The target was a DUF2513 domain-containing protein from Pseudomonas, and the sequence used here may represent just one domain of it. Its binding site spanned helices near the N-terminus and neighbouring loops, mixing nonpolar side chains with polar groups and exposed backbone.

Target sequence: MYRDKAIAKQILLWMEANTPAFGSQEIVIREGALGANADLPVFSYHMEILVSGGYLTKVKSEVSGFYQLTWKGHDLIPTL

The binder was an antibody Fv, made of heavy chain (HC) and light chain (LC) variable domains. Residues are numbered sequentially along each chain, and those without an HC or LC label belong to the target.

Starting antibody: VH: EVQLVESGGGLVQPGGSLRLSCAASEFTLSDYIMSWVRQAPGKGLEWVSVIYIMGIINYADSVKGRFTISRDSSKNTLYLQMNSLRAEDTAVYYCARSYLGNYFDYWGQGTLVTVSS VL: DIQMTQPPSPLFASVGDRVTITCRASQSIYNFLAWYQQKPGKAPKLLIYKASNLQSGVPSRFSGSGSETEFTLTISSLQPDDFATYYCQQDLKAPFTFGQGTKVEIK

Predicted starting complex, target first:
Amino acid sequence: MYRDKAIAKQILLWMEANTPAFGSQEIVIREGALGANADLPVFSYHMEILVSGGYLTKVKSEVSGFYQLTWKGHDLIPTL
Amino acid sequence: EVQLVESGGGLVQPGGSLRLSCAASEFTLSDYIMSWVRQAPGKGLEWVSVIYIMGIINYADSVKGRFTISRDSSKNTLYLQMNSLRAEDTAVYYCARSYLGNYFDYWGQGTLVTVSS
Amino acid sequence: DIQMTQPPSPLFASVGDRVTITCRASQSIYNFLAWYQQKPGKAPKLLIYKASNLQSGVPSRFSGSGSETEFTLTISSLQPDDFATYYCQQDLKAPFTFGQGTKVEIK
């Protein structure tokens, strides 16, 4: 599975514009940034590497799958 | 100064086909999320279809399988190919732009499609 | 699908009135709600996005509030230019559904 910087950029841009303080659910991020028919394995891969790279963080909640943009994540956007 | 200009509307019989065009100016169409939204005479607004920046497409169930959204970046133009038209497809069709959400910041003036025997 | 409900029927008002238009979602849409103004023969115009953000160029007499399932568009002092139909729309997920519209008419 290859890293696609365009996909990463769309995820980060969408999250910067739309994610409230309590985070965004994974399905909301996928549908908002890429569209409902986006390839789920490709999307999930990019979420995982953005989290492991420190650009996104998982937010603790009663409902799993919430994510938030980190300081590094904001700084990454203009480089992509 | 962003402009969207729809064309290709007209009168067509049930079962017929029509292709709508939406010419964009003052922005690069493929850098934005583009949608078709329709409004039957005297009725409310209904979202029809979207094409995302990365090319993912969604359709309303009422048009899925009959309508095809596409874009041509060389012409900076959005299209809606409408096949197997029905009376309930009669509406003004708007093209609409969004960027980091699915709310529409710019709209064209619309083109009327009438499906009648 | 997420259903958006606006109370149907003309809302009659006079210039200078405070006008409040409501919109209800059939499930939580967080703050993914937009408001549009439409005049006869014209395309809709975006007023409010993400429930409470005023679109550039929209007069400050327009405001939006609410979250989850209950939303309100407020016109603080109605002007002659504000007689129109107002639509709410959810933009959380496709299909991106609209309310039926609320027409503001002169009293």

All structures and binding outcomes here came from computation, and none was measured. Each design was compared with the parent sequence, meaning the best one up to that point.

At the outset, CDR-H2 lay against A6, Q10 and the stretch from L34 to A38, while CDR-H3 met L13, A17 and N18. The LC covered W14, F22 and V28 and made hydrogen bonds to Q25 and the backbone of A17.

## Design 1: LC A94E

The replacement LC A94E, in CDR-L3, was predicted to boost binding. Alanine had made no consistent contact, whereas glutamate rested against A36 and hydrogen-bonded to its backbone. The longer side chain probably helped by bringing an acceptor within reach of the target loop. Nearby, HC N58 gained a hydrogen bond to N37, although HC I56 lost touch with G35. This became the parent sequence.

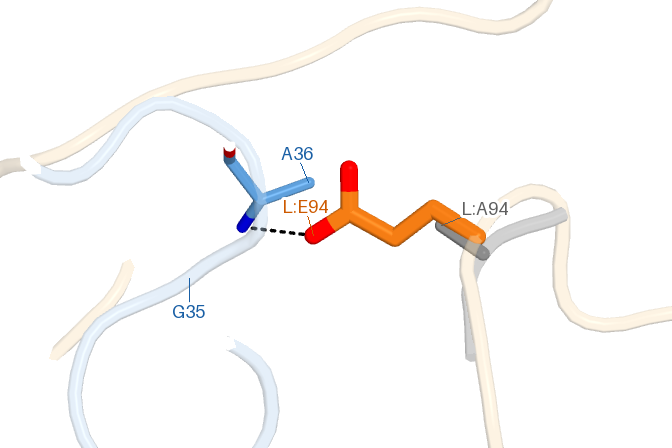
LC A94E beside G35 and A36, with the old side chain in gray, the new one in orange and target residues in blue. Each close-up shows one of several predicted models, with close polar atoms joined by dashes; a bond that most other predictions lack is treated as absent in the text.

## Design 2: HC Y99T

HC Y99T, in CDR-H3, was predicted to be very harmful. The tyrosine had only grazed L13, yet with threonine the antibody could not be placed reliably on the target. So slight a contact does not explain the result, though the ring may have supported the shape of the CDR.

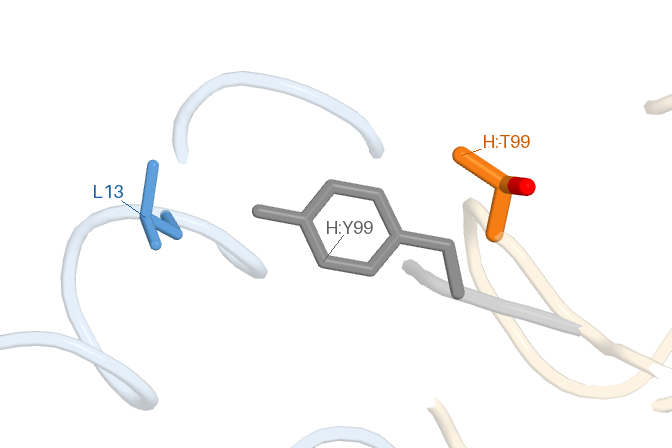
HC Y99T near L13, with the variant overlaid on the parent's pose.

## Design 3: HC L100D

Next door, HC L100D was predicted to diminish binding sharply. Leucine had nestled against L13 and A17, with a backbone hydrogen bond to N18, and aspartate left no dependable binding arrangement. Burying a charge against this nonpolar patch would probably cost hydration and offer little in return.

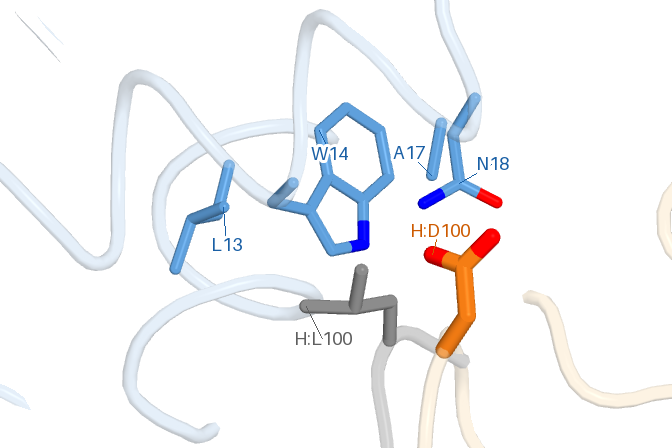
HC L100D with L13, W14, A17 and N18, superimposed on the parent's pose.

## Design 4: HC N58D and L100G

Together, HC N58D and HC L100G were predicted to be very harmful. No trustworthy model of the complex emerged. Aspartate removed the side-chain donor from a CDR-H2 residue that had bonded to N37, while glycine removed the side chain covering L13 and A17. Either could have been responsible.

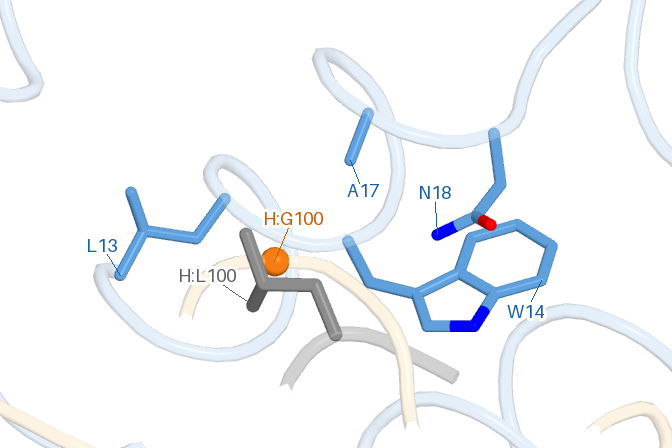
HC L100G with L13, W14, A17 and N18.

## Design 5: HC L100V

HC L100V was predicted to be harmless, leaving binding about the same. Valine kept the packing against L13 and A17 and the backbone hydrogen bond to N18. A smaller aliphatic group was apparently enough for this patch, but with no clear gain, leucine stayed.

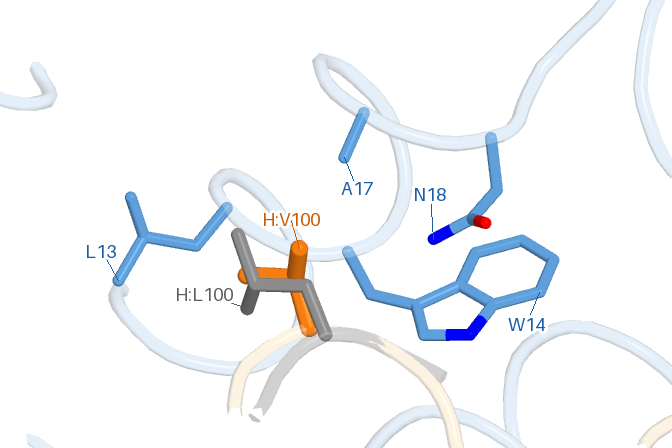
HC L100V beside L13, W14, A17 and N18.

## Design 6: HC I57V

Predicted binding was essentially unchanged by HC I57V in CDR-H2. Both residues bonded to N37 through the backbone, so trimming a carbon from the side chain presumably left the useful part intact. The parent sequence kept isoleucine.

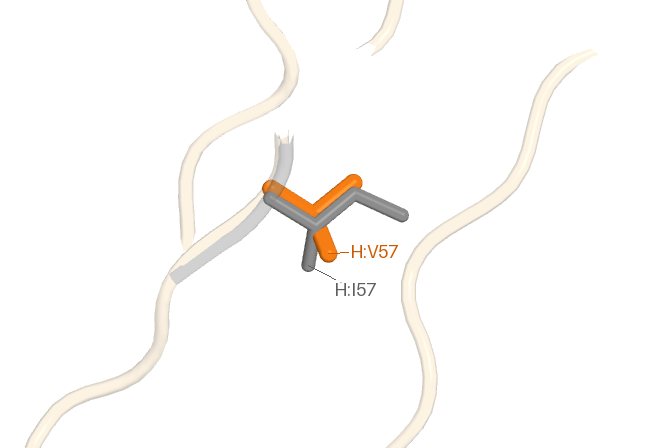
HC I57V, with no target residue near enough to be drawn.

## Design 7: HC M54L

HC M54L, also in CDR-H2, was predicted to be helpful. Methionine had lain against A6 and Q10, and leucine held those contacts while adding I7. Its branched, less flexible side chain may have fitted this face of the helix more snugly. The replacement joined LC A94E in the parent sequence.

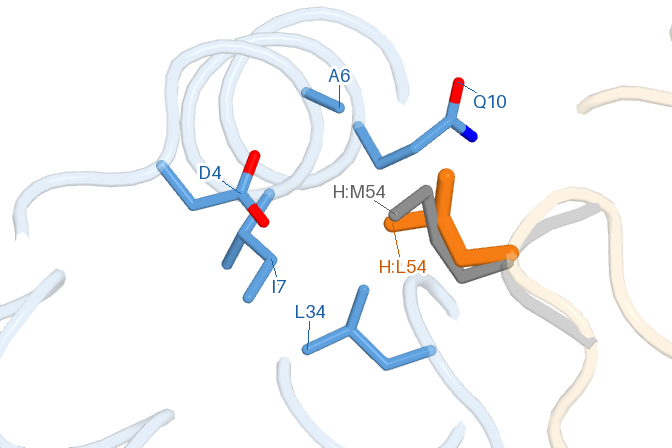
HC M54L among D4, A6, I7, Q10 and L34.

## Design 8: HC Y52F and I56V

The CDR-H2 pair HC Y52F and HC I56V was predicted to boost binding. At HC position 52, phenylalanine kept tyrosine's contacts with L34 and G35 and added A33. At HC position 56, valine retained L34, N37 and A38 and recovered G35.

Shedding a hydroxyl and a methyl group may have let the CDR settle closer to these mostly small target residues. Neither replacement was tried alone, so the credit belongs to the pair, and both were carried forward.

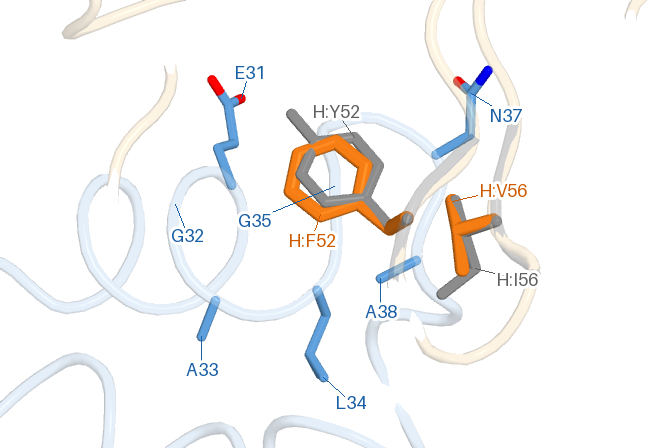
HC Y52F and I56V alongside E31, G32, A33, L34, G35, N37 and A38.

## Design 9: HC I53W and N58D

Combining HC I53W with HC N58D was predicted to diminish binding severely. The parent's packing on Q10 and hydrogen bond to N37 gave way to an uncertain placement of the whole antibody. Tryptophan may have been too bulky beside Q10, or aspartate a poor partner for N37. HC N58D had now appeared in two heavily penalized designs, but always in company, so its role remained unproven.

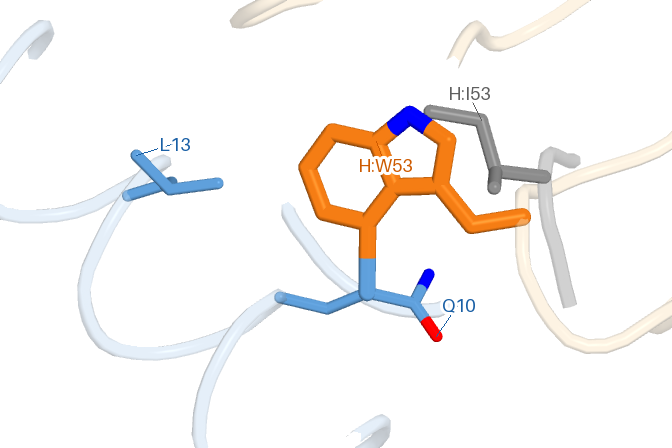
HC I53W near Q10 and L13.

## Design 10: HC N58R

On its own, HC N58R was predicted to be very harmful. Asparagine had hydrogen-bonded to N37, while arginine yielded no convincing complex. Arginine can donate hydrogen bonds too, but it is long and charged, which suggests that this spot suited a short, neutral amide.

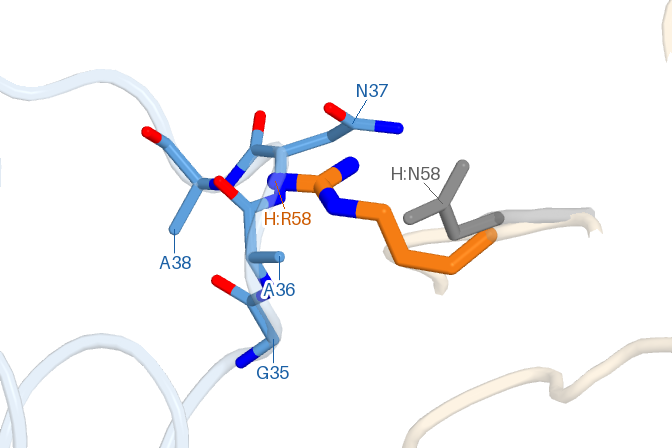
HC N58R near G35, A36, N37 and A38, laid over the parent's pose.

## Design 11: HC L100I

HC L100I was predicted to diminish binding. Isoleucine still touched L13 and A17 and also reached W14, but the backbone hydrogen bond to N18 disappeared, as did the contact between LC F32 and V28. Branching near the backbone cannot be the whole explanation, because valine shares that feature and was tolerated. Isoleucine's extra carbon may have nudged the interface out of alignment.

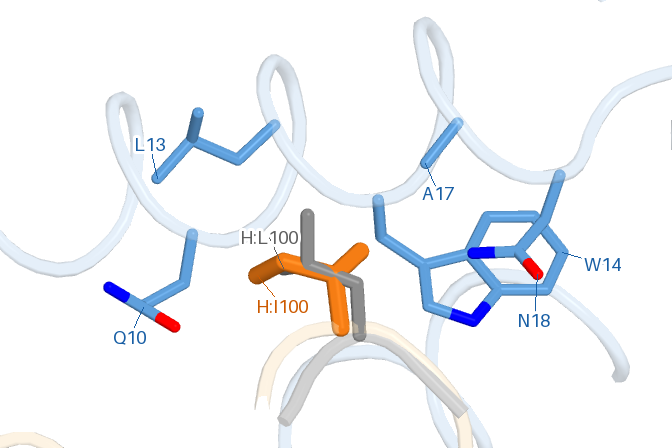
HC L100I with Q10, L13, W14, A17 and N18.

## Design 12: HC L54V and LC E94R

HC L54V together with LC E94R was predicted to be very harmful. Valine gave up A6, I7 and Q10 and touched L34 instead. Arginine still leaned on A36 but lacked glutamate's hydrogen bond to its backbone, as might be expected when an acceptor is exchanged for a donor.

The changes spread further: HC N58 switched its hydrogen bond from N37 to the backbone of A36, HC F52 lost A33, and LC F32 lost V28. The penalty could not be divided between the two replacements.

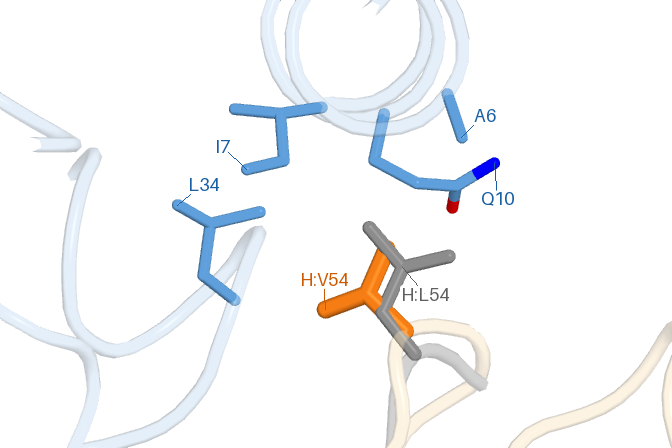
HC L54V with A6, I7, Q10 and L34.

## Design 13: HC I53L and L54V

Pairing HC I53L with HC L54V was predicted to be harmful. Leucine at HC position 53 met Q10 just as isoleucine had, while valine again traded A6, I7 and Q10 for L34. The repeated pattern suggests that valine was too short to reach the helix, although it was never tested alone.

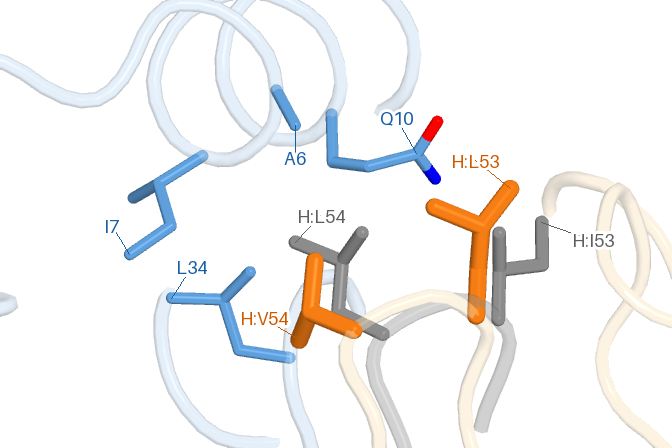
HC L54V and I53L near A6, I7, Q10 and L34.

## Design 14: LC K93F

LC K93F, in CDR-L3, was predicted to be harmless, with no clear gain. Lysine had formed a salt bridge with E31, whereas phenylalanine lay against I27, V28 and E31. The new packing seems to have roughly offset the lost charge pair. Lysine was retained.

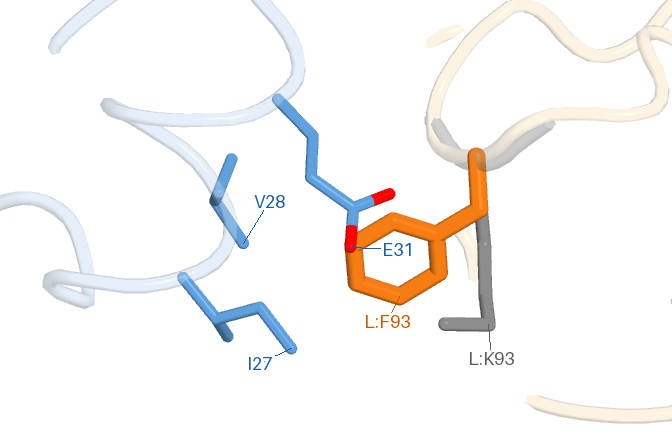
LC K93F beside I27, V28 and E31.

## Design 15: HC L100F

HC L100F was predicted to diminish binding greatly. Phenylalanine kept the contact with A17 and the backbone hydrogen bond to N18, but lost L13. The large, flat ring probably could not fit where leucine and valine had, so being hydrophobic was not enough.

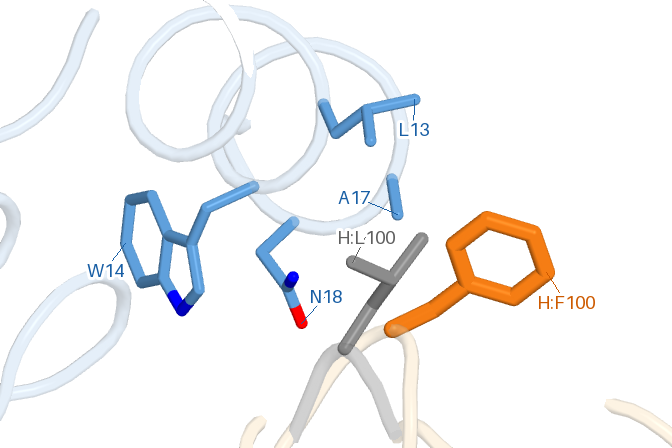
HC L100F with L13, W14, A17 and N18.

## The resulting antibody

The best sequence was design 8, carrying LC A94E and HC M54L, Y52F and I56V. It was predicted to bind far better than the starting antibody, and its interface was modelled with confidence.

Final antibody: VH: EVQLVESGGGLVQPGGSLRLSCAASEFTLSDYIMSWVRQAPGKGLEWVSVIFILGVINYADSVKGRFTISRDSSKNTLYLQMNSLRAEDTAVYYCARSYLGNYFDYWGQGTLVTVSS VL: DIQMTQPPSPLFASVGDRVTITCRASQSIYNFLAWYQQKPGKAPKLLIYKASNLQSGVPSRFSGSGSETEFTLTISSLQPDDFATYYCQQDLKEPFTFGQGTKVEIK

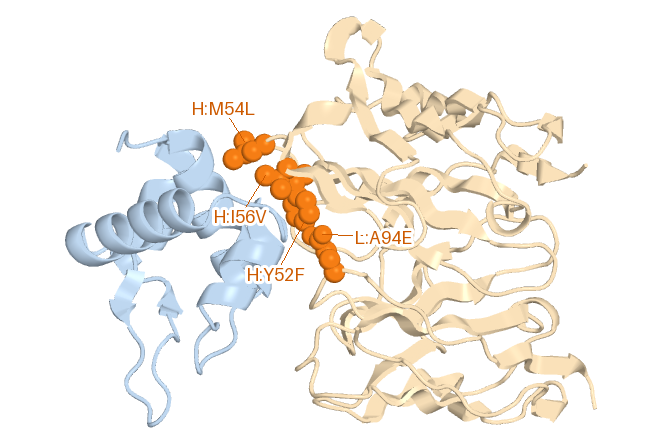
The final complex, with the target in pale blue, the antibody in pale orange and side chains that differ from the start as orange spheres.

## What this target wants

Along the N-terminal helix, the predictions favored closely fitted aliphatic side chains: leucine at HC position 54 against A6, I7 and Q10, and leucine or valine at HC position 100 against L13 and A17, with the backbone bond to N18 intact. HC I53 sat against Q10.

From A33 to A38, they favored HC F52 and V56 as a pair for packing, a short amide at HC position 58 for N37, and glutamate at LC position 94 for the backbone of A36. HC position 57 accepted isoleucine or valine, and LC position 93 accepted lysine or phenylalanine. LC Y30, F32, K50 and L92 completed the interface around W14, A17, N18, F22 and V28, but were never varied.

The predictions argued against aspartate, isoleucine or phenylalanine at HC position 100, arginine at HC position 58, and threonine in place of HC Y99. HC I53W, L54V, N58D and L100G and LC E94R also warrant caution, although they fared poorly in combinations and were never tried alone.